The target is a histidine-containing phosphotransfer protein from Moraceae, the mulberry family, or possibly one domain of it. The site considered here is mostly helical, with adjoining loops, and mixes acidic side chains with aromatic and aliphatic ones.

Target sequence: MEPNSTDPLREQLAIMRNSLLDEKMLDIHFRLLETLELENKEKPNFVEDTMNMYFESSAEKIAIFEDALENPPSDFSDLKRHIYQFKGSSGSVGAIKVMNEVVRLIECIDKGDIEGAKIVVQHIKKERDTLEGRLEPYFQVSFRSNYQKSIFDSLY

Starting nanobody (VHH): EVQLVESGGGLVQTGGSLRLSCTASGSLSILSRMGWYRQVPGTQYELVAGISSRGRKVYEDSVKGRFTISRDNAKNTLYLQMNSLKPEDTGMYYCAGYLYFRGDPSWGQGTQVTVSS

Predicted structure:
Amino acid sequence: MEPNSTDPLREQLAIMRNSLLDEKMLDIHFRLLETLELENKEKPNFVEDTMNMYFESSAEKIAIFEDALENPPSDFSDLKRHIYQFKGSSGSVGAIKVMNEVVRLIECIDKGDIEGAKIVVQHIKKERDTLEGRLEPYFQVSFRSNYQKSIFDSLY
Amino acid sequence: EVQLVESGGGLVQTGGSLRLSCTASGSLSILSRMGWYRQVPGTQYELVAGISSRGRKVYEDSVKGRFTISRDNAKNTLYLQMNSLKPEDTGMYYCAGYLYFRGDPSWGQGTQVTVSS
Repeated sequence: MEPNSTDPLREQLAIMRNSLLDEKMLDIHFRLLETLELENKEKPNFVEDTMNMYFESSAEKIAIFEDALENPPSDFSDLKRHIYQFKGSSGSVGAIKVMNEVVRLIECIDKGDIEGAKIVVQHIKKERDTLEGRLEPYFQVSFRSNYQKSIFDSLY
Repeated sequence: EVQLVESGGGLVQTGGSLRLSCTASGSLSILSRMGWYRQVPGTQYELVAGISSRGRKVYEDSVKGRFTISRDNAKNTLYLQMNSLKPEDTGMYYCAGYLYFRGDPSWGQGTQVTVSS
């Protein structure tokens, strides 16, 4: 029999994830990450590791955007490459509110609206930080469940 | 690959305190999570406390309220503050660290903690 769906920690995680999906903080791509973690015992911390990497990368991208908008280049090609990379990574992890603001940033850059772009970057930062904060209780529960299981399996 | 070295073990009386340290050979930023484990003589290793790269903490039930795990990224060091020590806390204490996307840890060599009556 599979590890059953009555595991209290797994039920708690499902409730937390469904709430975030209902609020549109996340989309189904996050659910895919959860599925991949359950299917791969050799990567028991996959969702948390993926999201940590996303949040580290997003912070780096936002800093690049802020610097470029304070010292605008004559050619926005390099900045747009970073913006599209960030759109892709946000979509891949289900960060739909962040991704939507990144689309608005692209629109500002295409119009040459630098002041509008600065405002949108602050919205991106706010949505990214909000998502990170909303995922904190989810990962507290997930870390407890996955960490204890992983430790036992690794030692034997 | 990360090398981990524990220190701070020793002999202490019941009710006493010790602070264990685990210094990494490189930046802690490459580790997704770290932990302290102990081995009761003749038996299996057990988790004492764990900490994620974001500071999430877990504790074995028998040490909650007495032990505190923490890390100092500037010193590349993991700590275990152990208060109100009991004889059943006696054992070899190991630091462990996990690289991102890995389920197998790097281990230190261990440091002995002995709690006398």

Numbering is sequential along each chain, without an antibody scheme. All structures and binding outcomes here are computed, and none comes from an experiment. Each candidate carries replacements in the nanobody and is compared with the parent, the best design so far.

## Candidate 1

What does R56F/V58N/Y100R do to a starting design whose contacts cannot be placed reliably?

It is predicted to bind far better and becomes the parent. In CDR2, Phe56 rests against target Glu136, Phe139, Gln140 and Phe143, while Asn58 meets Phe143 and Tyr147. In CDR3, Arg100 touches target Asp49 and forms a salt bridge with Glu56. Aromatic packing and charge pairing plausibly both help, though their shares cannot be separated.

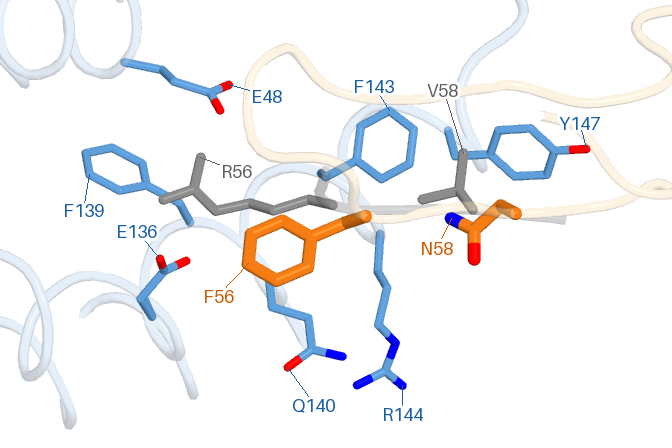
R56F/V58N near target Glu136, Phe139, Gln140, Phe143 and Tyr147, with old side chains gray, new ones orange and target residues blue. Each close-up shows one of several predicted models, with close polar atoms joined by dashes; the discussion ignores those that don't recur across predictions.

## Candidate 2

How does R54K/R100L/R102Y fare? Binder Arg54 pairs with target Glu132 and Glu136, hydrogen-bonds to Asn52 and touches Phe139. Arg100 pairs with Glu56, and Arg102 grazes Glu42 and Pro44.

Predicted binding is far worse, with no reliable pose. Giving up three arginines against an acidic surface is a likely cause, even with lysine keeping one charge.

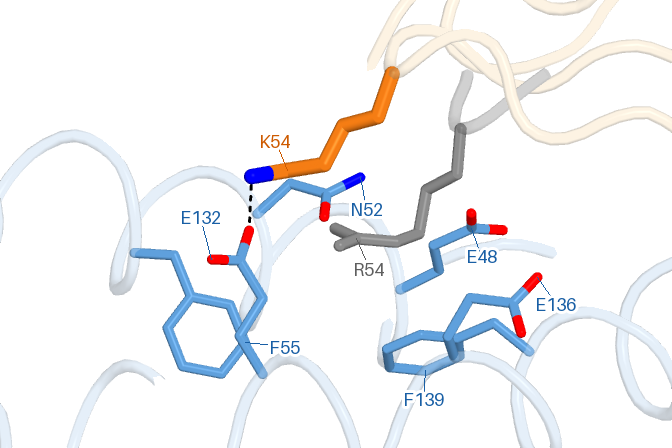
R54K beside target Asn52, Glu132, Glu136 and Phe139.

## Candidate 3

What follows from R100K/G103A, where Arg100 bridges to target Glu56 and Gly103 shares a backbone hydrogen bond with target Glu42?

The candidate is predicted to bind far worse. Ala103 keeps the backbone bond and adds packing on Glu42, but Lys100 touches Asp49 without the salt bridge, and binder Pro105 leaves target Leu155. Arginine's reach may matter as well as its charge, or alanine may strain the loop.

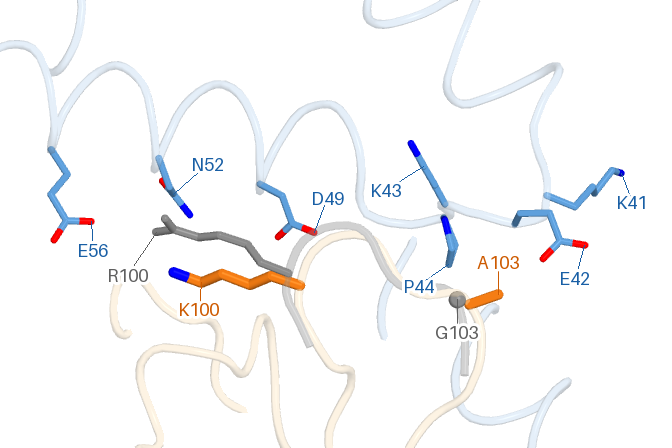
G103A/R100K near target Glu42, Asp49 and Glu56.

## Candidate 4

What about R33M/S53T/F101L? Binder Arg33 leans on target Phe143, and Ser53 hydrogen-bonds to Glu48 and Asn52. Phe101 lies against Phe46, Asp49, Thr50 and Met53, its backbone bonded to Asp49.

This set is predicted to bind far worse and has no dependable placement. Losing a charge, crowding a polar contact and shrinking a buried side chain could each contribute.

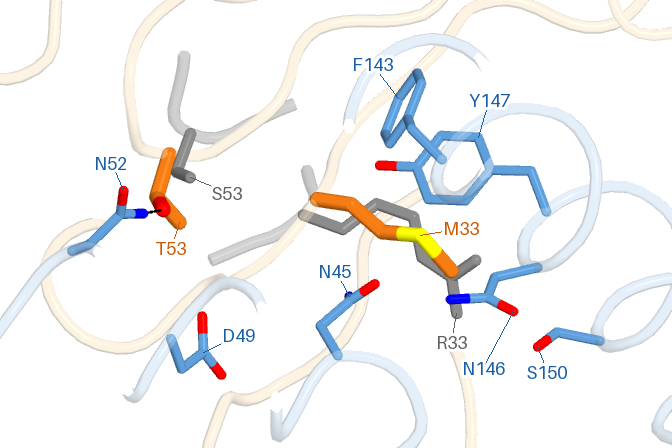
R33M/S53T near target Asn52 and Phe143.

## Candidate 5

What happens with F56L/F101L, which replaces the ring beside target Phe139 and Phe143 and the ring beside Phe46 and Met53?

Far worse binding is predicted, and the pose becomes uncertain. Leucine is hydrophobic too, but probably cannot supply the broad, flat surfaces these rings offer.

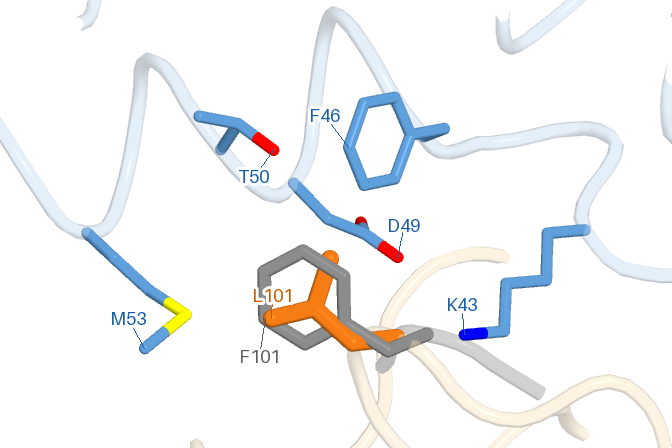
F101L beside target Phe46, Asp49, Thr50 and Met53.

## Candidate 6

And how does F56I/F101L compare, replacing the same rings at the same target patches?

It is predicted to bind worse than the parent, though it holds a pose. Ile56 retains target Phe139, Gln140 and Phe143 but misses Glu136, while Leu101 misses Thr50. Binder Tyr37 and Pro105 also lose packing, consistent with a looser fit. Alongside Leu101, isoleucine serves better than leucine at 56, perhaps because it branches closer to the backbone.

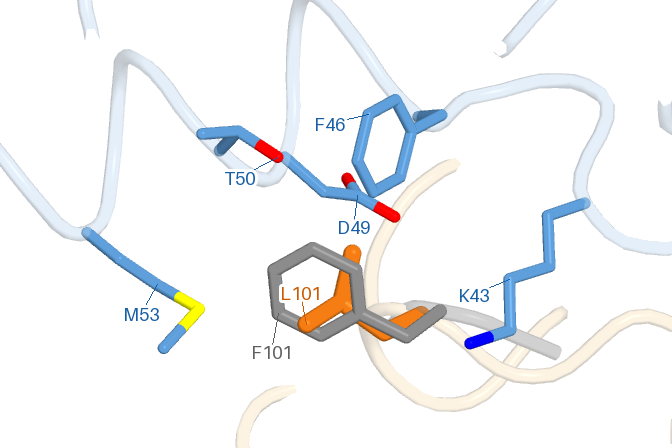
F101L among target Lys43, Phe46, Asp49, Thr50 and Met53.

## Candidate 7

What is the effect of R33K/R102S, given that Arg33 rests on target Phe143 and Arg102 only brushes Glu42 and Pro44?

Predicted binding is about the same, so the parent stays. Lys33 still meets Phe143 and Ser102 skims Glu42, while binder Tyr98 loses target Ile151. Neither arginine seems essential in this pose.

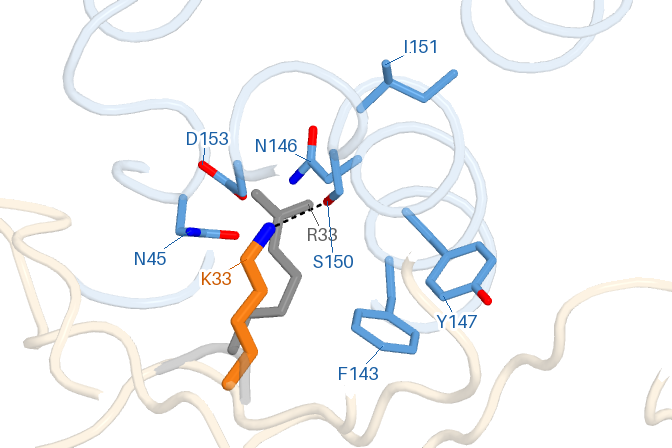
R33K near target Asn45, Phe143 and Tyr147.

## Candidate 8

Where does S32D/S53G/R100L lead? Binder Ser32 touches target Asn45, Ser53 bonds to Glu48 and Asn52, and Arg100 pairs with Glu56.

It is predicted to bind far worse, and no trustworthy pose emerges. The set removes a hydroxyl and a positive charge while adding a negative one, which probably suits this acidic helix poorly.

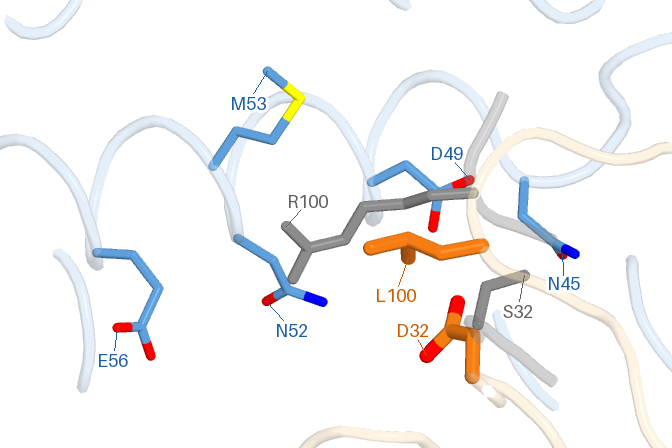
R100L/S32D near target Asn45, Asp49 and Glu56.

## Candidate 9

What comes of Y98V/R102Q, where Tyr98 lies against target Pro44 and Ile151, and Arg102 has only glancing contact with Glu42 and Pro44?

This pair is predicted to bind better and is carried forward. Val98 just reaches target Asn45, and Gln102 stays peripheral. Binder Arg33, however, gains a hydrogen bond to Asn45 and a salt bridge with Glu48, as Ser53 loses its Glu48 bond. The benefit may be indirect, with smaller side chains letting Arg33 settle.

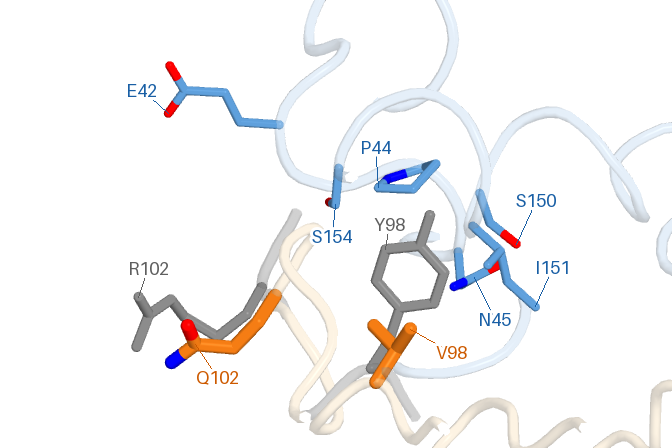
Y98V/R102Q near target Glu42, Pro44, Asn45 and Ile151.

## Candidate 10

How does the new parent respond to F56Y/R100I, with Phe56 against target Glu136, Phe139, Gln140 and Phe143, and Arg100 paired with Glu56?

The prediction is far worse binding, without a settled pose. Isoleucine cannot make the salt bridge, and tyrosine's hydroxyl may fit poorly; either could be responsible.

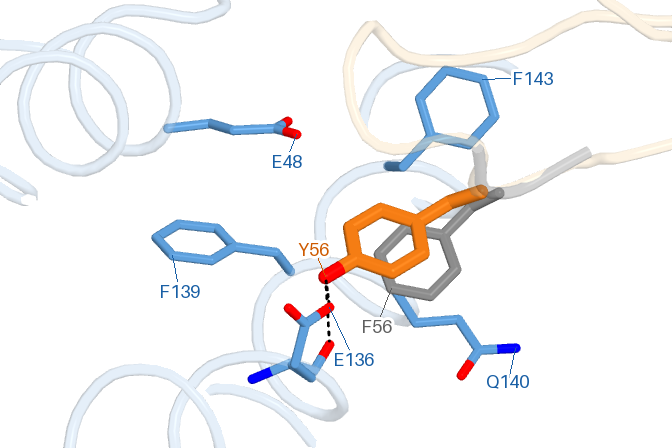
F56Y beside target Glu136, Phe139, Gln140 and Phe143.

## Candidate 11

What does G50D/K57T bring, when both old residues skim target Phe143 and Gly50 also grazes Tyr147?

Better binding is predicted, and this becomes the parent, in a shifted pose. Asp50 hardly touches Phe143, while Thr57 makes a backbone hydrogen bond to target Gln140. Binder Ser32 now bonds to Asp49, Arg33 trades Asn45 for a salt bridge with Glu136, and Tyr45 reaches target Tyr156. The gain probably reflects this wider rearrangement.

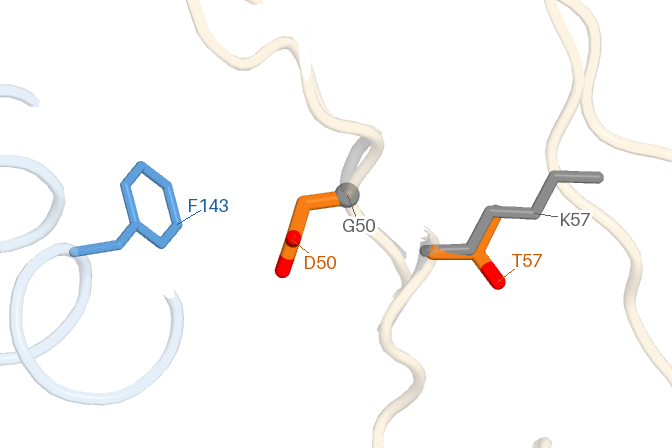
G50D/K57T near target Phe143, with the old binder overlaid on the new pose.

## Candidate 12

How does S32D/R54Q/F56Y turn out? Binder Ser32 bonds to target Asn45 and Asp49. Arg54 lies along Asn52, Phe55 and Glu56 and pairs with Glu132, close to the like-charged Arg128. Phe56 now rests on Glu132 and Glu136.

It is predicted to bind far worse and cannot be placed with confidence. Asp32 would likely repel Asp49, and Gln54 cannot form a salt bridge. Tyrosine's part is unresolved.

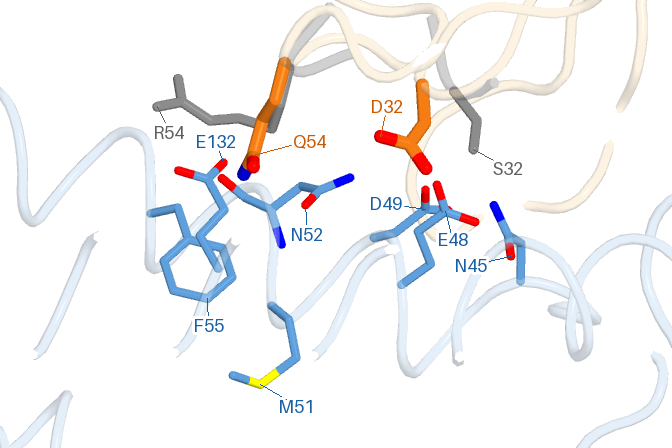
R54Q/S32D near target Asn45, Asp49, Asn52 and Glu132, with the candidate overlaid on the parent's pose.

## Candidate 13

What about S32D/Q102L, replacing the serine bonded to target Asn45 and Asp49 and a glutamine that brushes Glu42, Pro44 and Tyr147?

Predicted binding is far worse, with the pose unresolved. Every candidate with Asp32 has fared this way, which suggests charge repulsion, although it never appears alone.

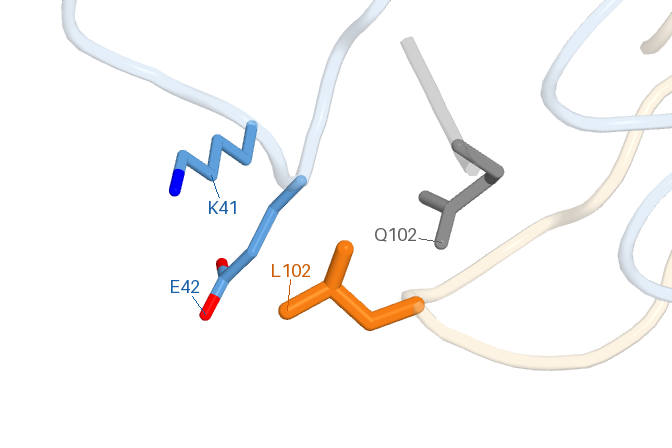
Q102L near target Lys41 and Glu42, with the candidate superposed on the parent's pose.

## Candidate 14

What does I30T/L31F do at two CDR1 positions that have no consistent contact with the target?

The candidate is predicted to bind better and takes over as parent. Neither new residue has a steady contact either, though binder Arg33 adds packing on target Glu48 and Gln140. The loop may be better shaped, but the contacts do not really explain the gain.

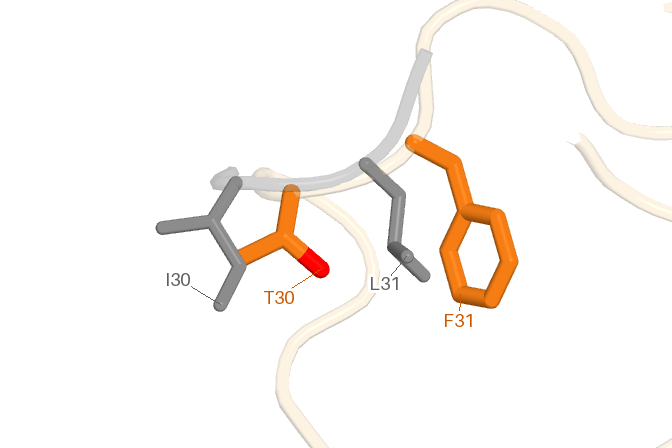
I30T/L31F, with no target residue near enough to draw.

## Candidate 15

What results from S32T/R100W, where Ser32 bonds to target Asn45 and Asp49, and Arg100 touches Asp49 and pairs with Glu56?

It is predicted to bind worse. Thr32 keeps only the Asp49 bond, while packing on Asn45, Glu48, Asp49 and Phe143. Trp100 covers Asp49, Asn52 and Met53, but the Glu56 salt bridge is gone. Added bulk apparently fails to make up for the lost polar contacts.

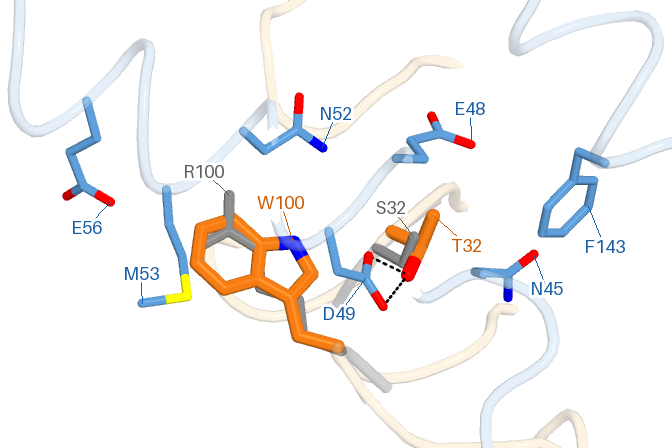
S32T/R100W near target Asn45, Asp49, Met53 and Glu56.

## What the target wants

The best design overall is candidate 14, which combines I30T/L31F/G50D/R56F/K57T/V58N/Y98V/Y100R/R102Q. It has a confidently modelled interface and is predicted to bind far better than the start.

Final sequence: EVQLVESGGGLVQTGGSLRLSCTASGSLSTFSRMGWYRQVPGTQYELVADISSRGFTNYEDSVKGRFTISRDNAKNTLYLQMNSLKPEDTGMYYCAGVLRFQGDPSWGQGTQVTVSS

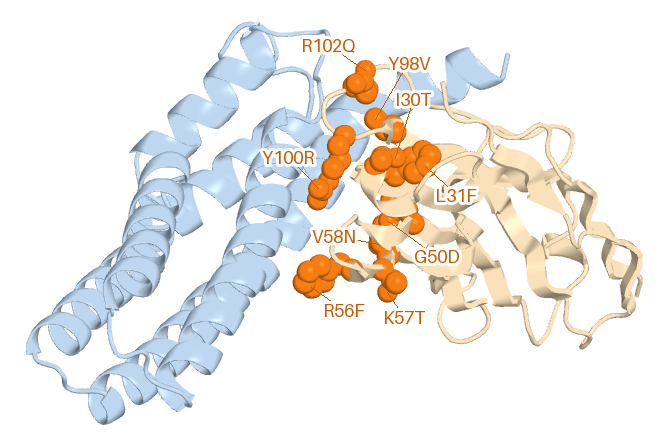
The whole final complex, with the target pale blue, the binder pale orange and side chains that differ from the start as orange spheres.

The predictions favor long, positive side chains facing the target's glutamates: binder Arg33 at Glu48 and Glu136, Arg54 at Glu132, and Arg100 at Glu56. Every candidate giving up Arg100 is predicted to bind worse, even with lysine. Small hydroxyl side chains suit the polar spots, with binder Ser32 bonding to Asn45 and Asp49, and Ser53 to Asn52.

They also favor phenylalanine at binder 101, against target Phe46 and Met53, and at 56, against Glu132 and Glu136. Binder Val98 meets Phe143 and Tyr147, while the backbone of Gln102 and Gly103 bonds to Tyr147, and Gly103 also to Glu42. Framework Tyr37, Tyr45 and Trp107 together cover target Ile151, Phe152, Leu155 and Tyr156, though these binder positions are never varied.

The predictions argue against aspartate at binder 32, aliphatic side chains or tyrosine at 56, leucine at 101, and exchanging salt bridges for bulk. Because the replacements always come in groups, these preferences remain inferences.